User: What is the starting design, and how does it sit on its target?

Reply: It is an antibody Fv against a transglycosylase-like protein with an SLT domain from Pseudorhodoferax soli.

Target: MYGIALQESQLTIGRTALPYPWTLNVGGRPERHRDAQAARAALRRYLRAGLTNVDCGPMQVNWRWHQDRLQTVERALDPYINLDVGAQLLADLRRTHGDWRLAIQLYHAGNLNTAERRGRAQRYLASVERRLQRHGHTLAAAIAEQSDGPGARRV

Starting design: VH: EVQLVESGAEVVKPGASVKMSCKASGYTFTHHAMHWIKQTPGQGLEWIGAIQPYNGKTSYTQKFKVKATLTSDKSSSTAYMQLSSLTSEDSAVYFCARNTEMRNSGLLYWGQGTSVTVSS VL: DIVMTQSPASLTVSLGQRATISCRASKSVDDNGYDLLHWYQQRPGQPPKLLIYLASLKASGVPARFNGSGSGTDFTLNIHPVEEEDAATYYCQHSFDGRYTFGSGTKLEIK

A model of the two together, with the target as the first chain:
């Protein structure tokens, strides 16, 4: 969870634990907004224009795929709700596929059916692992912490 | 574990209505649409429509817009489908199903099916 | 609406051989690089079971012998090697633009 949040939000240099919450990605184009009001206004504008392929907030939860979980612009860009939604989504992907590495890759890529998406997913996983290592964690240790929490599942 | 449990078989007369249920468990009911599918031996699988529990919004295949009415009850995590003005063509097995973790993706979880028989 | 053409309608394959089932959409089911095409197996008296979603992604517990491929309008389910338990009806289905349409099905028999 933590490593994904760090990777997805393009976190502020020098911060170790707090993903930058006012982050959108519009069809691959990253946007970092000054505050919650600005981020929500931008997301509303994109959605009114029919642009639904937008990754939202610290966990970069995609609106097109997950709007039923996000429900509103306010929820999508509430840092606490966004983190909870992203964490639950990743846990559900892990349950469906039985493997944390695959779940993290799918979280980012959506599927692995082209060489380009597989490459992006592999680079994303490697980046998550590097960020975890910089903060004194390994993927294995992070998986163990997640697996010991409420609702965690082991294969 | 995600489970979808449908109501039992129905034998009904032409012209009547029937309402069937699909009780969901093992996930947050409001986080996923619930889909309904008709199966007849000669026509295979037909998508009827879907409901979004968090806001009650529905969509239907044109063929079923008058025939079917989808509702849900968030407090009981239950989706419902009512079929009206029944004819013998409505005799089928009806499934509820939920998508994968992504909206508008494959249907990963299925109920056991509700058999509806319309006979005079 | 998108018309789904599934072929063949029935297929008999020797144990251990390859079964190939085709599905063609009348227009592309690509949504921003994601092929919204899915495959199901249905044994008699059971609900459909998702095998493959988004063209090539295996659902949990699906054996390695099942492989989905294709993009845009043309998709294939391959089963190799075919085993006795694979006798079933197989359906393709698109979910493009919030609409769900199934193919007509392919009955696979093992000889």
């Amino acid at each position: 969870m933590y490593g994904i949040a760090l990777q997805e939000s393009q976190l502020t240099i020098g911060r170790t634990a707090l993903p930058y919450p006012w982050t959108l990605n519009v069809g691959g184009r990253p946007e970092r907004h000054r505050d919650a009001q600005a981020a929500r206004a931008a997301l509303r504008r994109y959605l009114r224009a029919g642009l639904t392929n937008v990754d939202c907030g610290p966990m970069q939860v995609n609106w097109r795929w997950h709007q039923d979980r996000l429900q509103t612009v306010e929820r999508a860009l509430d840092p606490y709700i966004n983190l909870d939604v992203g964490a639950q989504l990743l846990a559900d992907l892990r349950r469906t596929h039985g493997d944390w590495r695959l779940a993290i890759q799918l979280y980012h890529a959506g599927n692995l059916n082209t060489a380009e998406r597989r490459g992006r997913a592999q680079r994303y996983l490697a980046s998550v692992e590097r960020r975890l290592q910089r903060h004194g964690h390994t993927l294995a240790a992070a998986i163990a912490e997640q697996s010991d929490g409420p609702g965690a599942r082991r294969v | 574990e995600v489970q979808l449990v449908e109501s039992g078989a129905e034998v009904v007369k032409p012209g009547a209505s029937v309402k069937m249920s699909c009780k969901a468990s093992g996930y947050t009911f409001t986080h996923h649409a619930m889909h309904w599918i008709k199966q007849t031996p000669g026509q295979g699988l037909e998508w009827i429509g879907a409901i979004q529990p968090y806001n009650g919004k529905t969509s239907y295949t044109q063929k079923f817009k008058v025939k079917a009415t989808l509702t849900s009850d968030k407090s009981s995590s239950t989706a419902y489908m009512q079929l009206s003005s029944l004819t013998s063509e409505d005799s089928a097995v009806y499934f509820c199903a939920r998508n994968t973790e992504m909206r508008n993706s494959g249907l990963l979880y299925w109920g056991q099916g509700t058999s509806v028989t319309v006979s005079s | 609406d998108i018309v789904m053409t599934q072929s063949p309608a029935s297929l008999t394959v020797s144990l251990g051989q390859r079964a190939t089932i085709s599905c063609r959409a009348s227009k592309s089911v690509d949504d921003n690089g994601y092929d919204l095409l899915h495959w199901y197996q249905q044994r008699p008296g059971q609900p459909p079971k998702l095998l493959i979603y988004l063209a090539s992604l295996k659902a949990s517990g699906v054996p390695a012998r099942f492989n989905g491929s294709g993009s845009g309008t043309d998709f294939t389910l391959n089963i190799h090697p075919v085993e006795e338990e694979d006798a079933a009806t197989y359906y393709c289905q698109h979910s493009f633009d919030g609409r769900y349409t199934f193919g007509s099905g392919t009955k696979l028999e093992i000889k």

Every structure and binding outcome here is computed, not measured. Numbering runs sequentially along each chain.

Heavy-chain CDR-H3 lies against a target helix: Met102 and Arg103 rest on the target's Trp65, and Arg103 forms a salt bridge with its Asp68. Light-chain CDR-L1 meets target Arg64 and Trp65, while the CDR-L2 region reaches target Thr96, His97 and Asn111.

User: What happens on mutating heavy-chain tyrosine 54 to aspartate?

Reply: That is expected to reduce affinity sharply. In CDR-H2, the tyrosine lies against target Asp68 and Gln71, whereas aspartate reaches only Gln71. Losing the ring and placing a negative charge near Asp68 could both hurt. The starting design remains the parent sequence.

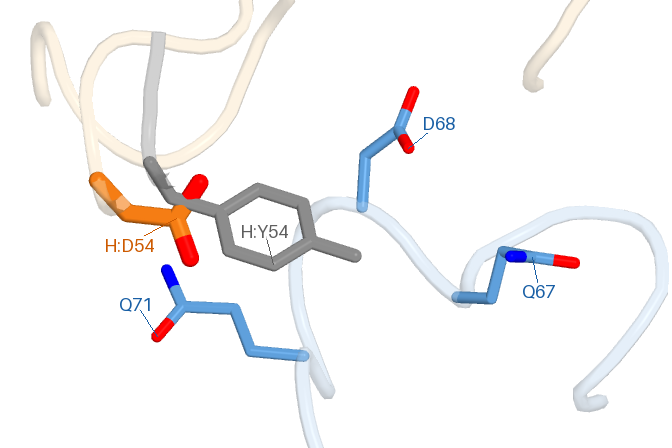
Heavy-chain tyrosine 54 to aspartate near target Asp68 and Gln71, with the old side chain gray, the new one orange and target residues blue. In every panel, a dashed line is a polar contact in that particular model; the text follows the consensus of the predictions, so the two can differ.

User: And light-chain asparagine 32 to tyrosine?

Reply: This variant is predicted to bind more tightly and becomes the parent sequence. The CDR-L1 asparagine touches only target Arg64; tyrosine also reaches target Asn53, so its broad ring probably covers more surface. Elsewhere, heavy-chain Glu101 loses its salt bridge to target Arg69, but also escapes the like charge of Asp92 and gains contact with Leu89.

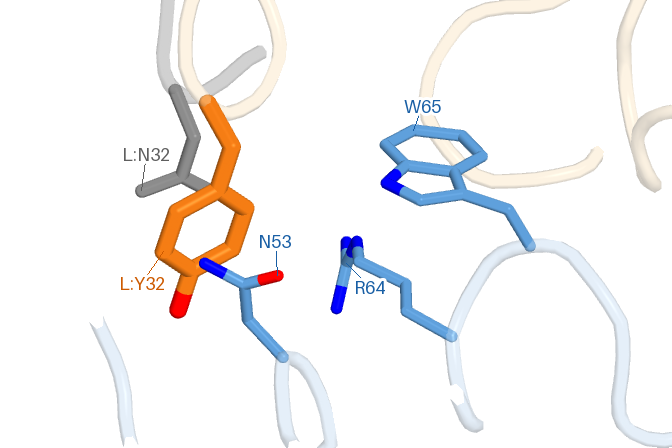
Light-chain asparagine 32 to tyrosine, with target Asn53, Arg64 and Trp65.

User: The next step combines heavy-chain glutamate 101 to glycine, heavy-chain leucine 108 to arginine and light-chain leucine 36 to arginine. How does it fare?

Reply: It scores far below the parent sequence and is dropped. The pose shifts. Gly101 only grazes the target, where glutamate had a backbone hydrogen bond to His66 and lay against Leu89 and Leu93. Arg108 loses the leucine's contact with target Thr96. Arg36 still meets target Trp65 but brings positive charge close to Arg64. Each could contribute, and none can be singled out.

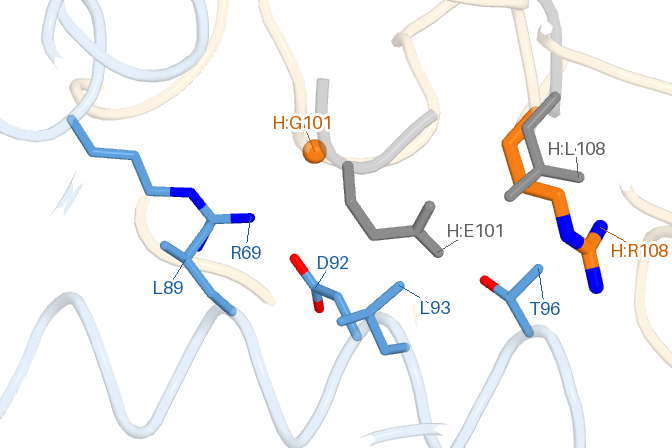
Heavy-chain glutamate 101 to glycine and leucine 108 to arginine, with target Leu89, Leu93 and Thr96.

User: What about heavy-chain histidine 31 to proline?

Reply: The predicted effect is neutral, so histidine stays. Proline preserves this CDR-H1 contact with target Arg69 but cannot make the histidine's hydrogen bond to target Gln88, which suggests that bond is dispensable.

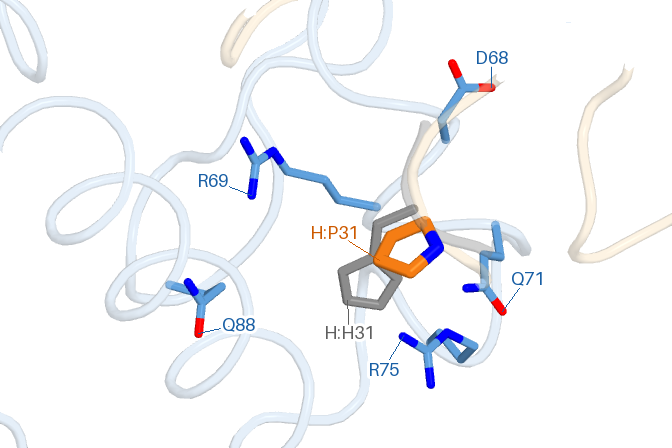
Heavy-chain histidine 31 to proline, with target Arg69 and Gln88.

User: What does heavy-chain tyrosine 54 to lysine do?

Reply: It is predicted to bind much more weakly and is discarded. Lysine keeps the contact with target Gln71 but loses Asp68, forming no salt bridge despite the opposite charge. New light-chain hydrogen bonds to target Asn113 and Thr96 evidently do not compensate. Charge alone therefore seems not to explain this position.

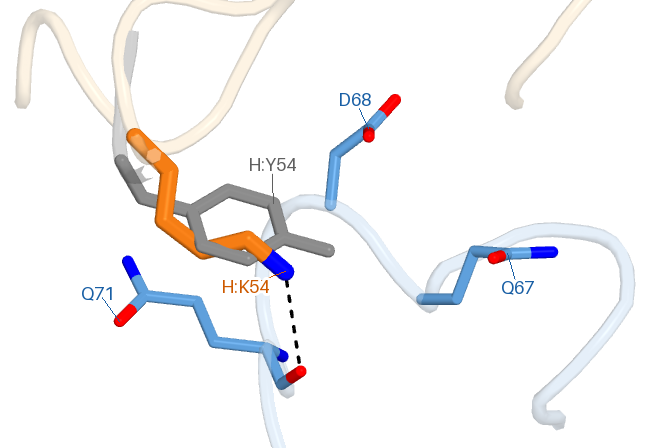
Heavy-chain tyrosine 54 to lysine, with target Asp68 and Gln71.

User: And heavy-chain tyrosine 54 to isoleucine?

Reply: This is far inferior by the score, and tyrosine is retained. Again the contact with target Gln71 survives while that with Asp68 goes. A branched, hydrophobic side chain seems a poor substitute for a flat ring on this polar surface.

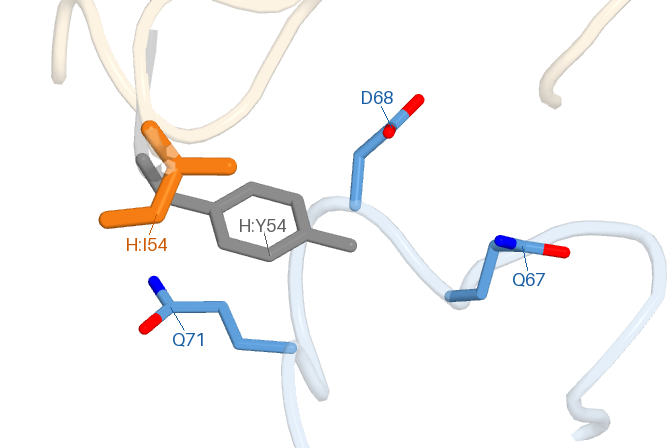
Heavy-chain tyrosine 54 to isoleucine, with target Asp68 and Gln71.

User: How about light-chain serine 60 to threonine?

Reply: Affinity is expected to stay about the same, and the parent sequence stands. Both residues sit against target Thr96 from CDR-L2 and hydrogen-bond to it backbone to backbone. The extra methyl group finds no new partner.

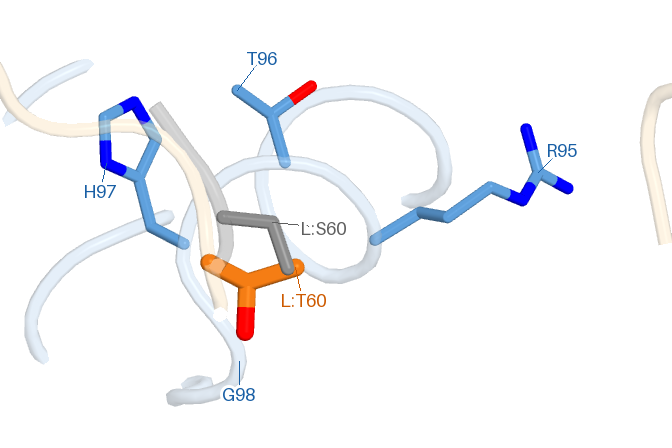
Light-chain serine 60 to threonine, with target Thr96 and His97.

User: What comes of heavy-chain methionine 102 to leucine?

Reply: The predicted effect is negative, so methionine stays. Both side chains rest on target Trp65, and the contacts leave the loss largely unexplained. Flexible methionine may fit the indole ring better than branched leucine, and heavy-chain Glu101 also ends up near the like charge of target Asp92 again.

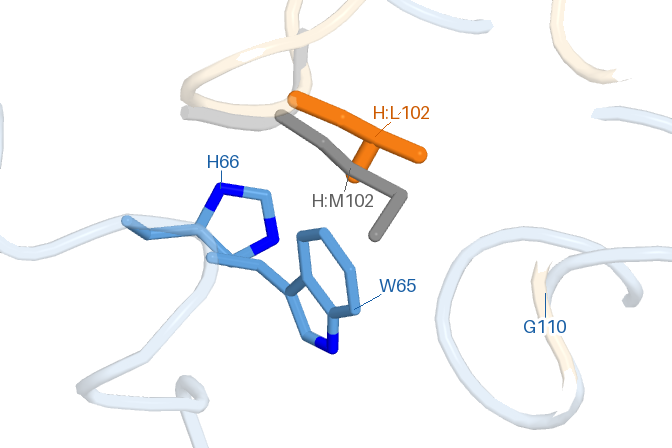
Heavy-chain methionine 102 to leucine, with target Trp65.

User: And light-chain serine 60 to proline?

Reply: It scores level with the parent sequence and is not adopted. Proline still touches target Thr96 but, lacking an amide hydrogen, gives up the backbone hydrogen bond. That bond apparently contributes little.

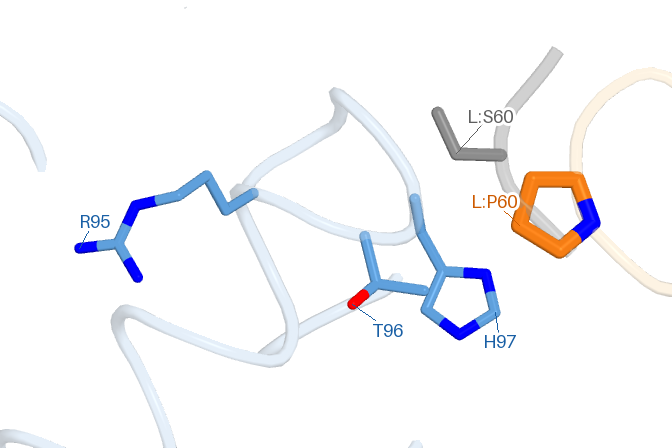
Light-chain serine 60 to proline, with target Thr96 and His97.

User: What about heavy-chain tyrosine 54 to histidine?

Reply: It is predicted to bind about as tightly, and tyrosine remains. Histidine touches target Gln71 and loses Asp68, just like aspartate, lysine and isoleucine, so the lost contact cannot explain their large penalties. What histidine shares with tyrosine is a flat aromatic ring, the likeliest requirement here.

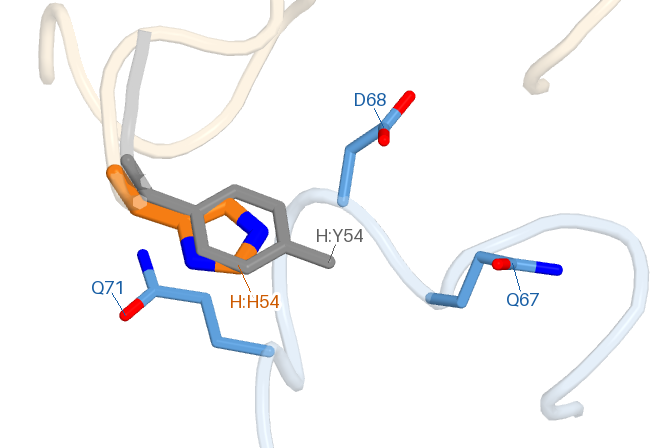
Heavy-chain tyrosine 54 to histidine, with target Asp68 and Gln71.

User: What happens with light-chain leucine 54 to glycine?

Reply: No real change in affinity is expected, and the parent sequence is kept. This CDR-L2 leucine only brushes target Gly110 and Asn111, and glycine only brushes Asn113, so there seems little to lose. Nearby, light-chain Ser56 gains a hydrogen bond to target Asn113, and light-chain Gly33 switches its backbone bond from target Arg117 to Asn111.

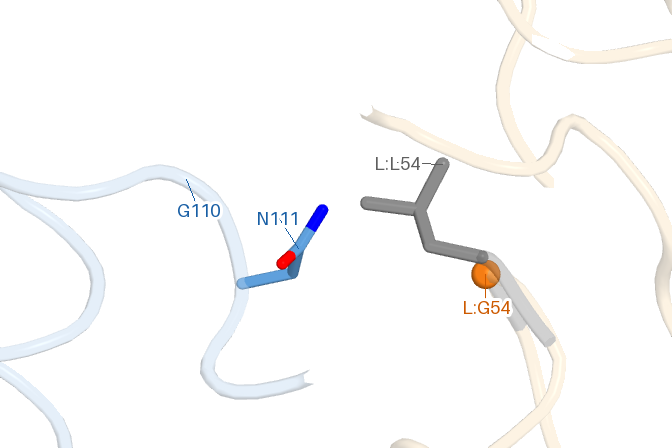
Light-chain leucine 54 to glycine, with target Gly110 and Asn111.

User: And heavy-chain glutamate 101 to tyrosine?

Reply: This mutation is expected to enhance affinity, and it joins light-chain Tyr32 in the parent sequence. Tyrosine keeps the backbone hydrogen bond to target His66, adds one to Arg69, and lies against Asp92 as well as Leu89 and Leu93. A neutral ring plausibly suits these leucines and their acidic neighbor better than a carboxylate does. Heavy-chain Arg98 also gains a salt bridge to target Asp92.

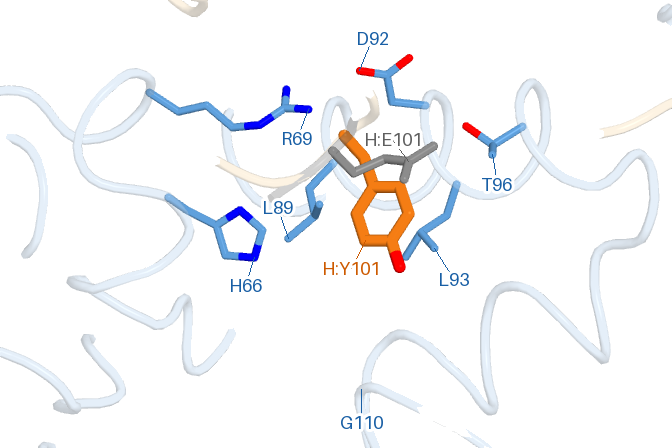
Heavy-chain glutamate 101 to tyrosine, with target His66, Arg69, Leu89, Asp92 and Leu93.

User: What about heavy-chain threonine 100 to serine, heavy-chain arginine 103 to methionine and light-chain aspartate 31 to tryptophan together?

Reply: The predicted effect is strongly negative, and the set is rejected. The variant has no reliable placement on the target, so only the old contacts can be read. Thr100 has no consistent partner, but Arg103 forms a salt bridge with target Asp68, and Asp31 forms one with target Arg64. Removing those charge pairs is a plausible cause, though this step cannot separate the mutations.

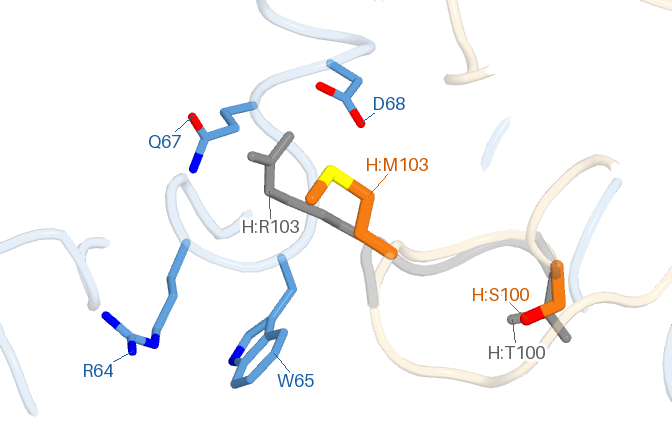
Heavy-chain arginine 103 to methionine and threonine 100 to serine, laid onto the parent sequence's pose, with target Arg64, Trp65 and Asp68.

User: And heavy-chain threonine 28 to leucine, heavy-chain threonine 100 to isoleucine and light-chain tyrosine 34 to asparagine together?

Reply: The combination is superior by the score and becomes the parent sequence. Leu28 loses the threonine's hydrogen bond to target Gln88 and hardly touches it. Ile100 settles against target Thr96, where threonine had no lasting contact. Asn34 stays on target Trp65 and trades the tyrosine's contact with Gly110 for a hydrogen bond to Asn111.

Light-chain Tyr32 and Gly33 also gain backbone bonds to target Arg117 and Asn111, respectively, while the Arg98 salt bridge and Tyr101's bond to target His66 disappear from the heavy chain. The added packing and loop hydrogen bonds may outweigh those losses, but no single mutation can take the credit.

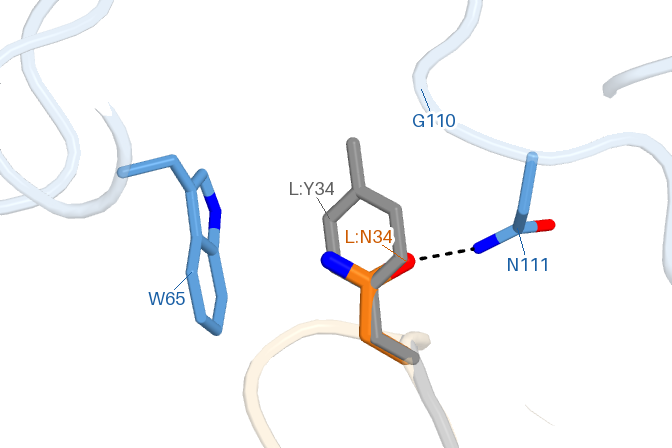
Light-chain tyrosine 34 to asparagine, with target Trp65, Gly110 and Asn111.

User: Which design is best overall?

Reply: The one carrying heavy-chain Leu28, Ile100 and Tyr101 with light-chain Tyr32 and Asn34. It scores far above the start, and its interface is predicted with confidence.

Final design: VH: EVQLVESGAEVVKPGASVKMSCKASGYLFTHHAMHWIKQTPGQGLEWIGAIQPYNGKTSYTQKFKVKATLTSDKSSSTAYMQLSSLTSEDSAVYFCARNIYMRNSGLLYWGQGTSVTVSS VL: DIVMTQSPASLTVSLGQRATISCRASKSVDDYGNDLLHWYQQRPGQPPKLLIYLASLKASGVPARFNGSGSGTDFTLNIHPVEEEDAATYYCQHSFDGRYTFGSGTKLEIK

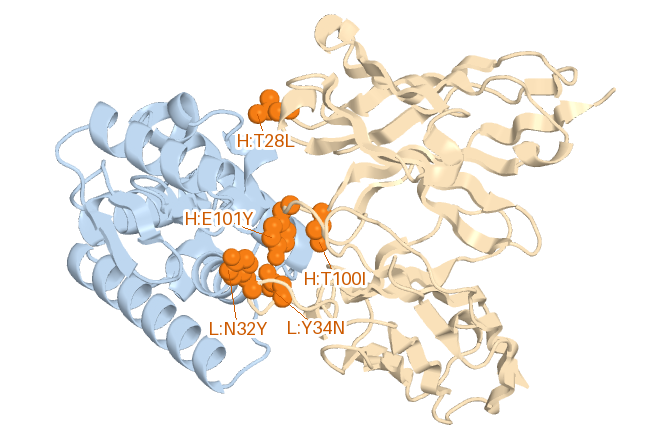
The whole final complex, with the target pale blue, the binder pale orange and side chains that differ from the start as orange spheres.

User: So what does this target want from a binder?

Reply: The predictions favor aromatic side chains at three sites: tyrosine or histidine at heavy-chain 54 against target Gln71, tyrosine at heavy-chain 101 over target Leu89 and Leu93, and tyrosine at light-chain 32 beside target Asn53 and Arg64. On target Trp65, they prefer methionine to leucine at heavy-chain 102.

They also support keeping heavy-chain Arg103 and light-chain Asp31 paired with target Asp68 and Arg64, and adopting heavy-chain Leu28 and Ile100 with light-chain Asn34, although both conclusions rest on grouped mutations. Heavy-chain 31 and light-chain 54 and 60 tolerate the replacements tried. The clearest thing to avoid is a nonaromatic residue at heavy-chain 54; more tentatively, the predictions disfavor stripping the side chain from heavy-chain 101 or placing like charges near target Arg64 and Asp92.